Editing a minibinder against an ABC transporter related protein

The target is an ABC transporter related protein from Thermoprotei.

Target sequence: MSLEIRGLSVTVGDRLVLRDVSLTVQHGELHVVMGPNGSGKSTLLASIMGLPYLKVVSGKIYFGGRDITDLPPYERARLGIALAHQNPPEVKGVKLRDVARFMLEKYRCEDSAMFSKLLRVDPLLERDLFLGFSGGEKKRAELFLSLLQSPKLAMLDEPDSGVDIESADSIAHVIDLLTRKGSSVILVTHTGLITNKLSRIDRVHILMEGRIVHSGSPDEVLPVVFKLGYRRGVEALRGGGIG

Starting binder: MDKYYFYLILEALAEDPAEALVLLLIAASVYDEDNDDDDDDDDAKEEKEKYQEMLAKFIKVILKGSDDTIDELKEIFEEFGFDEDDLDDLDDDD

This is the structural model for those sequences.
Amino acid sequence: MSLEIRGLSVTVGDRLVLRDVSLTVQHGELHVVMGPNGSGKSTLLASIMGLPYLKVVSGKIYFGGRDITDLPPYERARLGIALAHQNPPEVKGVKLRDVARFMLEKYRCEDSAMFSKLLRVDPLLERDLFLGFSGGEKKRAELFLSLLQSPKLAMLDEPDSGVDIESADSIAHVIDLLTRKGSSVILVTHTGLITNKLSRIDRVHILMEGRIVHSGSPDEVLPVVFKLGYRRGVEALRGGGIG
Amino acid sequence: MDKYYFYLILEALAEDPAEALVLLLIAASVYDEDNDDDDDDDDAKEEKEKYQEMLAKFIKVILKGSDDTIDELKEIFEEFGFDEDDLDDLDDDD
Repeated sequence: MSLEIRGLSVTVGDRLVLRDVSLTVQHGELHVVMGPNGSGKSTLLASIMGLPYLKVVSGKIYFGGRDITDLPPYERARLGIALAHQNPPEVKGVKLRDVARFMLEKYRCEDSAMFSKLLRVDPLLERDLFLGFSGGEKKRAELFLSLLQSPKLAMLDEPDSGVDIESADSIAHVIDLLTRKGSSVILVTHTGLITNKLSRIDRVHILMEGRIVHSGSPDEVLPVVFKLGYRRGVEALRGGGIG
Repeated sequence: MDKYYFYLILEALAEDPAEALVLLLIAASVYDEDNDDDDDDDDAKEEKEKYQEMLAKFIKVILKGSDDTIDELKEIFEEFGFDEDDLDDLDDDD
């Protein structure tokens, strides 16, 4: 299996944000984590990446069978874990081309030209990094840089937020390509709109108040959540949850 | 930026500058998300602009990749108000 999270609880500052979270992602699988804003979705990705602002208070994270819970973020990146952030930083005076070339030289991603074409980032290369980019431009460029790392596990934080339809199509196409080539993907989303554009989703998890409250197939989960919203949807998914 | 991110960036840089750059970009994204939504506009705006200036300088130094990269990053870190004594602890025998 690619990733296994066992009973993970996490604090940010004094707040307990994740509460006994367990999740298993096999090689080449796409998992979608859905939930309302504030449910802990970004903290889940940050925990897998080992970001230092959070503290694991219990539980373990395994990647490729290795316990990575105490590894620093750059060691996890070295193992093939990449994170595409929700809000990449605007940087004046640094061109996207220069960052991309630097990363390509180190990681030697063989598919870089294909990713550049599919994500339509060529017009962005001479621009300052993320500065003045539309929502779609930011998401496509951030995903492109993450793919240059040649990840075994790609983690995408709200890749469909604030993007036009064509950007969402491009991003979904690349996600499908990643899983077909054997990479694992975790995608977190509040709205879930990108799920309509993905050809294959292996599991959908609902995160509420720091807990995975339901996991199921996309056919089981997505229609219910789209119709009823998170709270009522979870009640329905739990067998009429009135009991 | 939390000084733990800076120490981690320096550790990554000693092994692989590309990993340091990835970590720096993640750190910058997290800083934006951690901003309070408070509209204490003038002070918050000034600190964000200083942080973005520091970020651009850090990226340029990493991309340049000279033998002086660590020293240059330490100088930028100090320029933006961080304690020089904290930086010296990175050279201790751990």

Every structure and outcome here is computed, not measured in an assay.

Does E19->D/L63->A weaken binding relative to the starting binder, the first parent? Prediction: Yes, greatly. In binder helix 2, D19 keeps the salt bridge to target R78 and adds a hydrogen bond to Y107. In helix 3, L63 rests against target D98 and F102, which alanine only grazes. That lost packing is the likelier cause, though neither edit is tested alone.

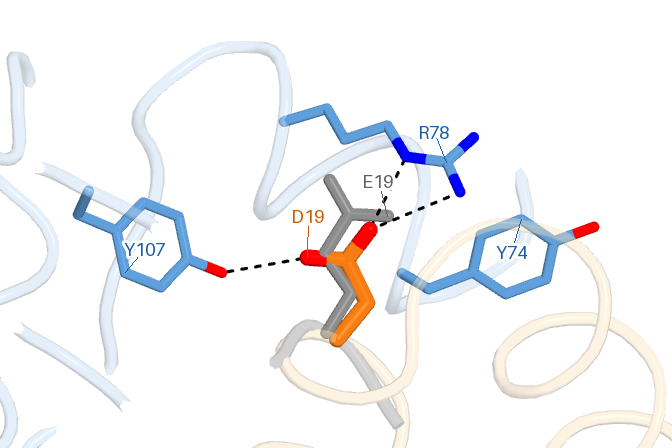
E19->D near target Y74, R78 and Y107, with the old side chain gray, the new one orange and target residues blue. Only one of the repeated predictions is pictured each time, with dashes for its possible hydrogen bonds; only those that persist from model to model count as bonds in the text.

Does Y5->D/Q52->R bring about stronger binding than the parent's? Prediction: No, binding roughly matches it. Helix 1 gives up the tyrosine ring's contact with target P52, while binder R52 in helix 3 gains a salt bridge to target E90. Either both effects are small or they cancel.

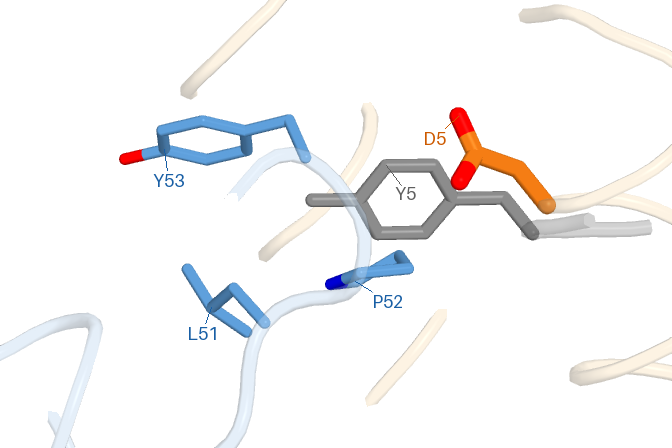
Y5->D beside target L51, P52 and Y53.

Following Y5->D/E75->D, how does the binder compare with the parent? Prediction: It binds comparably. D5 again hardly reaches target P52, and binder position 75 in helix 4 stays clear of the target. With no new salt bridge to compensate, the Y5 ring looks dispensable.

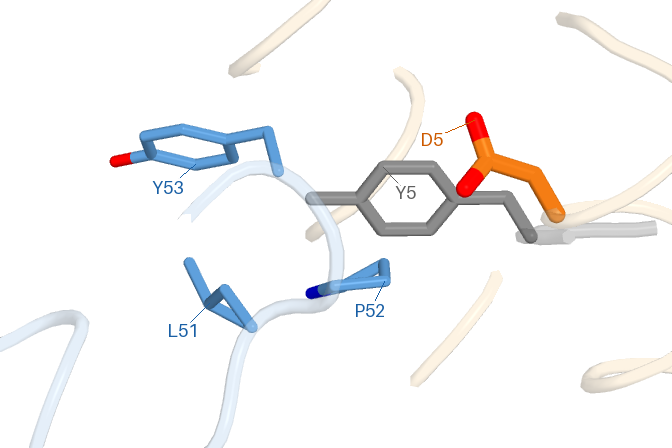
Y5->D with target L51, P52 and Y53.

Does Y4->Q/V22->I impair binding? Prediction: No, it improves binding, and this design becomes the parent. Q4 in helix 1 meets target P52 as tyrosine did. In helix 2, V22 contacts target Q149, and isoleucine also reaches M103 and Y107. Its extra carbon plausibly fills a nonpolar gap, although Q4 may contribute.

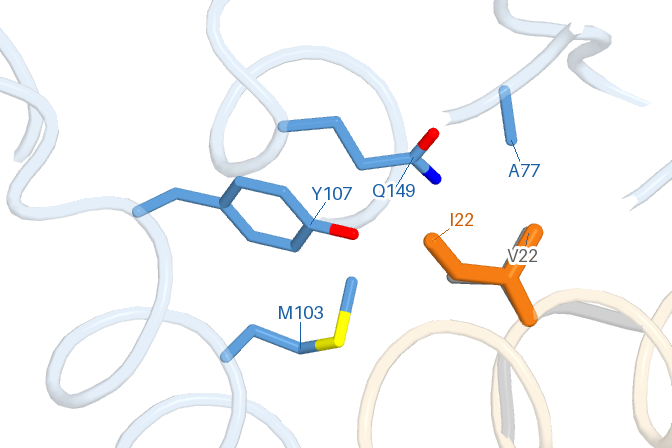
V22->I among target A77, M103, Y107 and Q149.

Does Y5->G/P17->A weaken binding? Prediction: Yes, it does. G5 leaves target P52, A17 keeps proline's contact with target F102, and binder E19 loses its salt bridge to R78. Since aspartate is tolerated at position 5, glycine's flexibility or the loss of a rigid proline early in helix 2 may matter more than the missing ring.

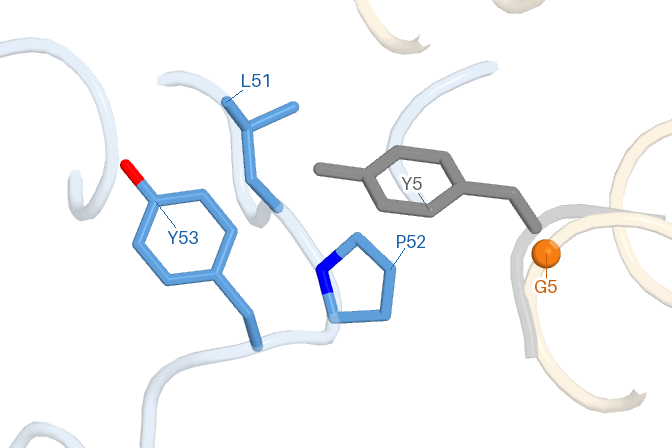
Y5->G next to target L51, P52 and Y53.

Does Y5->H/S29->E give stronger binding than the parent's? Prediction: No, binding weakens. H5 still lies on target P52. In helix 2, S29 sits against target H85, and glutamate adds hydrogen bonds to that residue and the backbone of Q86 and N87. Partly burying a charge may cost more than those bonds repay, and binder L8 also slips off target P73.

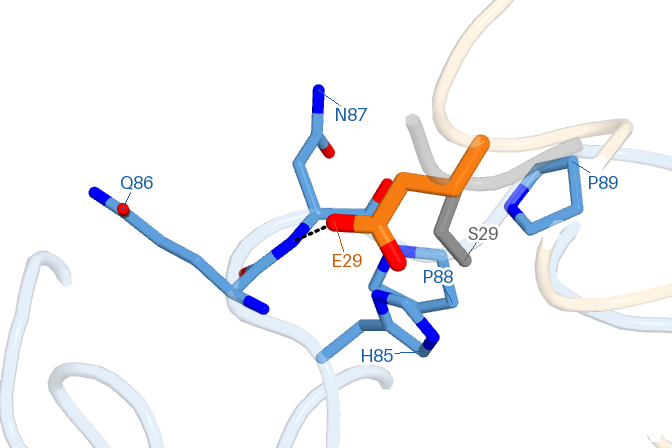
S29->E along the target loop from H85 to P89.

After L55->A/I59->A, how does the binder compare with the parent? Prediction: It binds worse. These helix 3 residues cover target P89, V91 and V94. A55 loses contact and A59 only brushes the valines, so the methyl groups are probably too short for this hydrophobic loop.

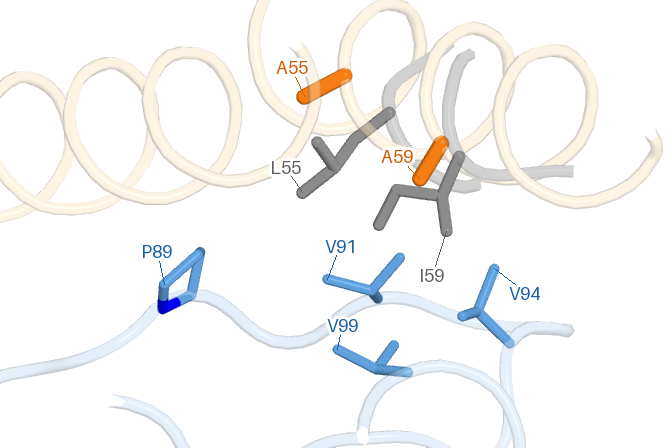
L55->A/I59->A facing target P89, V91, V94 and V99.

Does A12->M/E19->I impair binding? Prediction: Yes, binding is impaired. M12 in helix 1 contacts target Y74 just as alanine does. I19 trades the salt bridge with target R78 for nonpolar contact with Y74, A77 and R78. Leaving the arginine unpaired, or crowding Y74, could explain the loss.

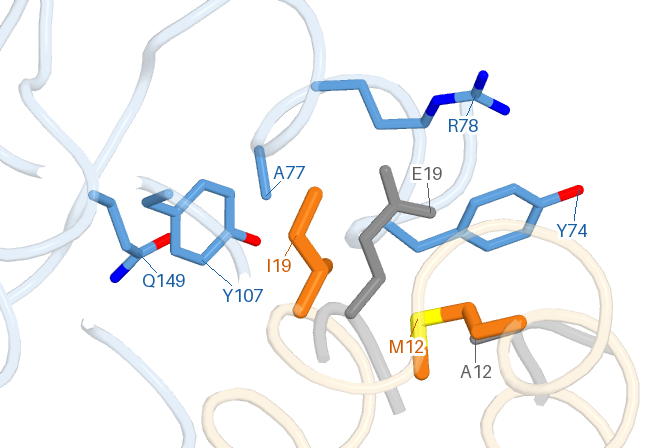
A12->M/E19->I near target Y74, A77, R78 and Y107.

Does P17->V/L21->N weaken binding? Prediction: Yes, by a wide margin. Both original helix 2 residues lie against target F102. After the edits the binder shifts, with V17 on target R78 and the polar N21 just skimming M103. Binder E15 also ends up near the like-charged target E75. The hydrophobic cover on F102 appears to help hold the binder in register.

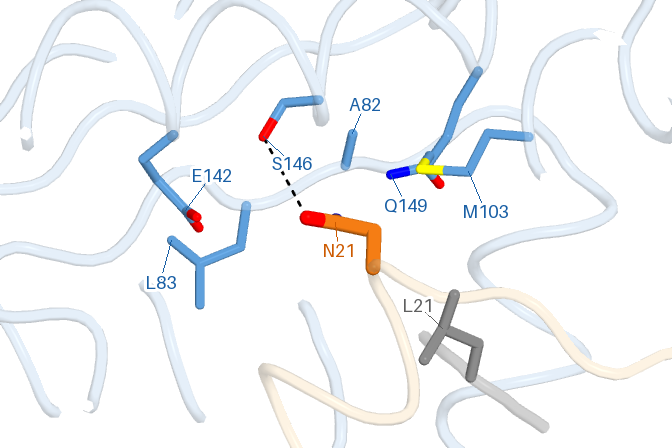
L21->N near target L83, M103 and Q149, with the old binder laid onto the new pose.

Does L25->V/I59->F strengthen binding over the parent's? Prediction: No, binding weakens. V25 in helix 2 loses leucine's light contact with target P89, V99 and L129. F59 retains V91 and V94 and extends to V99 and L129, but binder I62 comes off target F102. The ring may be too bulky to let its neighbours settle.

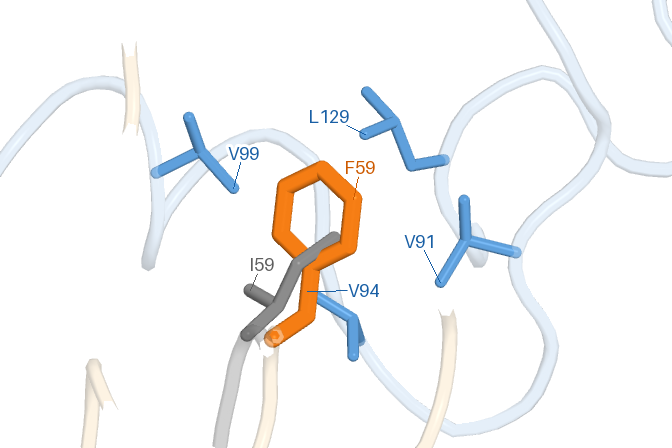
I59->F among target V91, V94, V99 and L129.

Following I26->H/D32->V, how does the binder compare with the parent? Prediction: It binds better and becomes the new parent. Both edits lie in helix 2. H26 preserves isoleucine's contacts with target M49 and L51, adds L83 and hydrogen-bonds to H85, so its polar ring seems to suit this mixed surface. V32 settles against target N87 and P89, where aspartate makes no lasting contact. Either edit could supply the gain, which comes even though binder I22 leaves target M103.

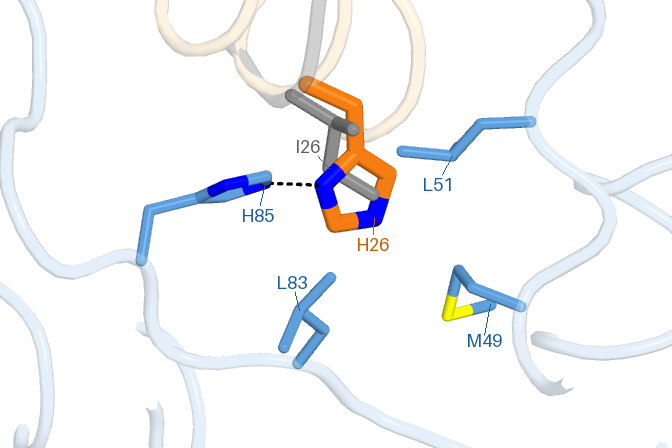
I26->H with target M49, L51, L83 and H85.

Does L8->Y/L55->M impair binding? Prediction: Yes, it does. In helix 1, Y8 keeps leucine's contacts with target P52 and P73 and adds P72 and Y74. M55, however, lets go of target P89 and V91. The flexible methionine may fit that loop less well than branched leucine.

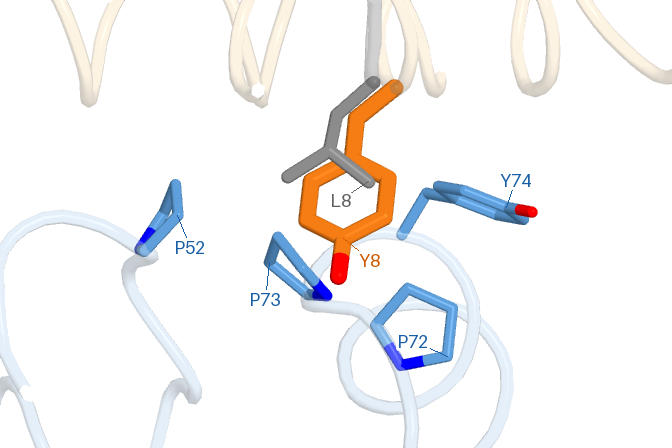
L8->Y against target P52, P72, P73 and Y74.

Does L8->E/A12->L weaken binding? Prediction: Yes, binding weakens. E8 leaves target P52 and scarcely meets P73, and its charge is probably a poor match for proline rings. L12 stays on target Y74, but binder E11 loses both its hydrogen bond and its packing there, perhaps crowded out by the larger neighbour.

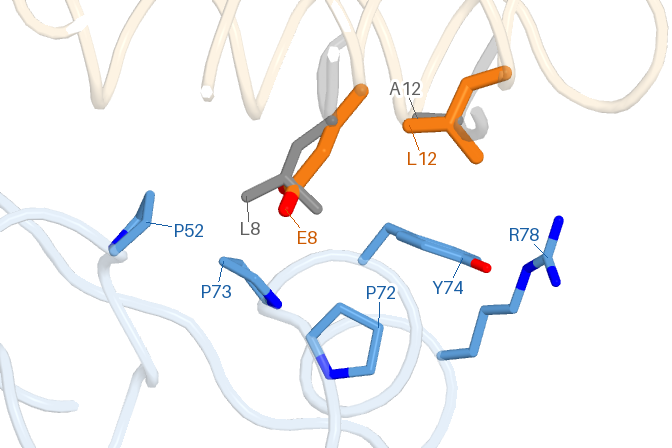
L8->E/A12->L near target P52, P73, Y74 and R78.

Does S29->N/K60->E bring about stronger binding than the parent's? Prediction: No, binding is weaker. N29 contacts target H85 as serine does, while binder V32 loses target N87. In helix 3, E60 largely withdraws from target G93 and V94, possibly because it lacks lysine's long hydrocarbon stem.

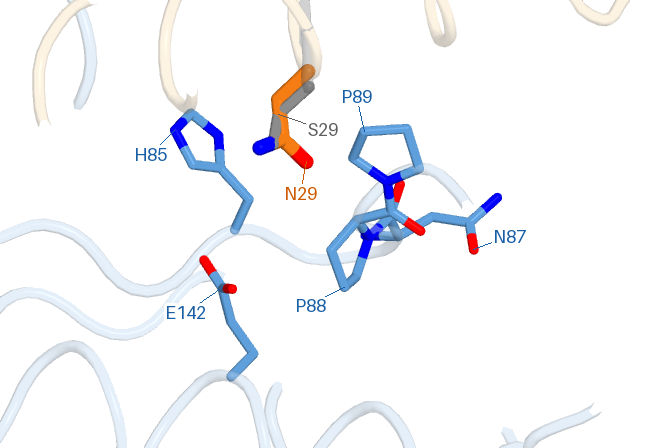
S29->N beside target H85, N87, P88 and P89.

With P17->F/L55->F, how does the binder compare with the parent? Prediction: It binds worse. F17 maintains the contact with target F102, but F55 fails to engage target P89 and V91. Alanine, methionine and phenylalanine all lose this contact, suggesting that leucine's shape matters, although each comes with a second edit.

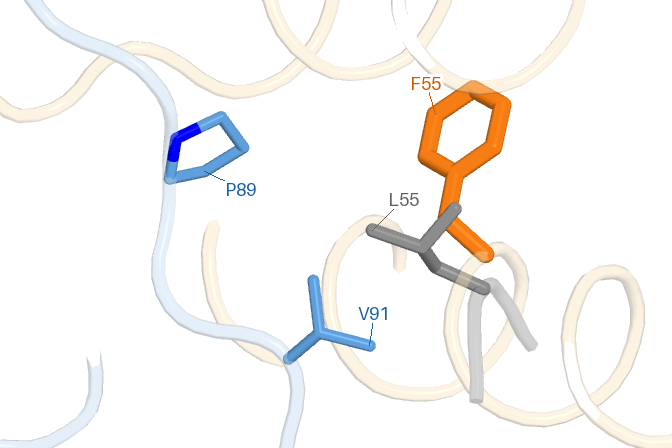
L55->F near target P89 and V91.

Does E11->M/D16->L impair binding? Prediction: No, binding is left about intact. M11 stays on target Y74 without glutamate's hydrogen bond. Binder loop residue 16 swaps a salt bridge to target K106 for packing on Y74 and R78. Binder E19 also loses its bridge to target R78, and P17 leaves F102. The added nonpolar contact around Y74 may offset these losses. The parent is retained.

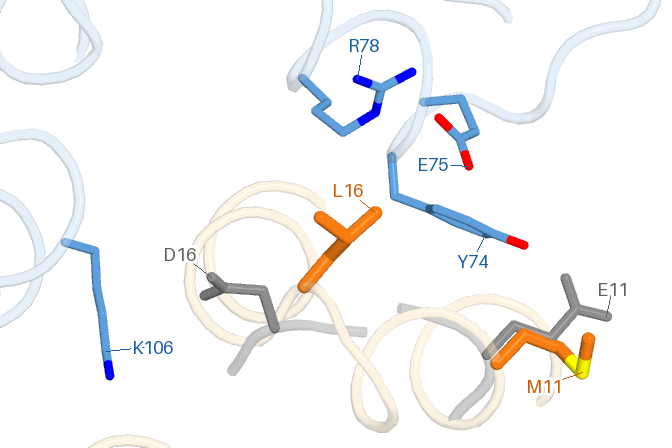
E11->M/D16->L near target Y74, R78 and K106.

Does I22->Q/A56->F weaken binding? Prediction: Yes, it does. Q22 hydrogen-bonds to target Y107 and Q149, where isoleucine offers nonpolar packing. In helix 3, F56 turns alanine's faint contact into a firm one with target V91, G93 and V94, but binder K60 loses G93 and L63 loses D98. A polar group in a sheltered site, or a ring displacing its neighbours, could be responsible.

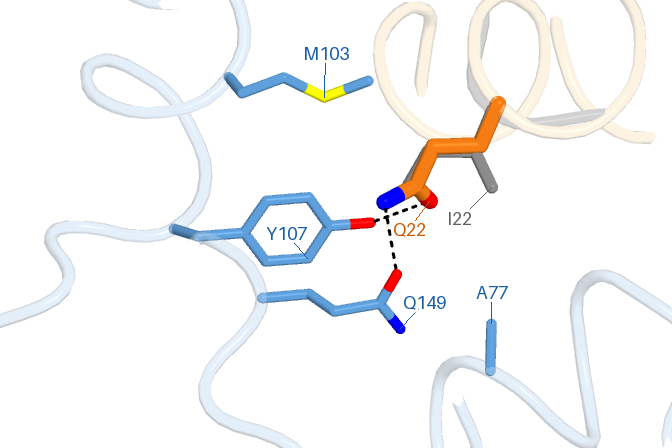
I22->Q among target A77, M103, Y107 and Q149.

Does E11->Y/L25->D yield stronger binding than the parent's? Prediction: No, binding weakens. Y11 lies on target Y74 without the hydrogen bond, much as the tolerated methionine does. D25 replaces leucine's light hydrophobic contacts with a negative charge close to target E142, making repulsion the likelier cause.

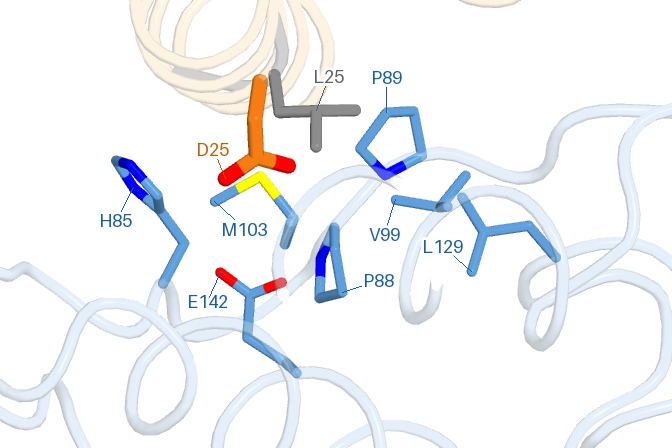
L25->D near target P89, V99, M103, L129 and E142.

The best design carries Y4->Q/V22->I/I26->H/D32->V. It is predicted to bind far better than the starting binder, with a confidently modelled interface.

Final binder: MDKQYFYLILEALAEDPAEALILLLHAASVYVEDNDDDDDDDDAKEEKEKYQEMLAKFIKVILKGSDDTIDELKEIFEEFGFDEDDLDDLDDDD

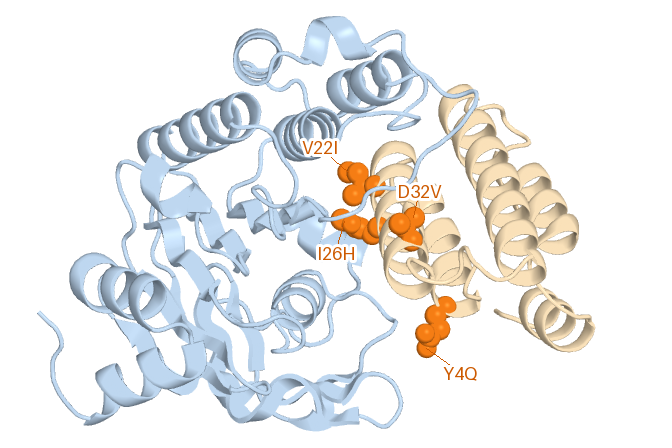
The final complex, with the target pale blue, the binder pale orange and side chains that differ from the start as orange spheres.

The predictions favor a largely hydrophobic interface of well-fitted side chains. Binder P17, L21, I62 and L63 cover target F102, L55 and I59 cover the loop from P89 to V94, and L8 lies across P52 and P73. Along helix 2, they favor isoleucine at 22 against target Y107 and Q149, histidine at 26 to combine packing with a hydrogen bond to H85, a small serine at 29, and valine at 32 against N87 and P89. Binder positions 4, 5, 11 and 16 look more forgiving.

Because the edits come in pairs, these single-position preferences are inferences. The predictions argue against shrinking the leucines and isoleucines of helix 3, putting polar groups at 8, 21 or 22, forcing aromatic rings onto the target loop around V91, and placing an acid near target E142. Added hydrogen bonds or contacts do not by themselves improve predicted binding, particularly when neighbouring residues lose their packing.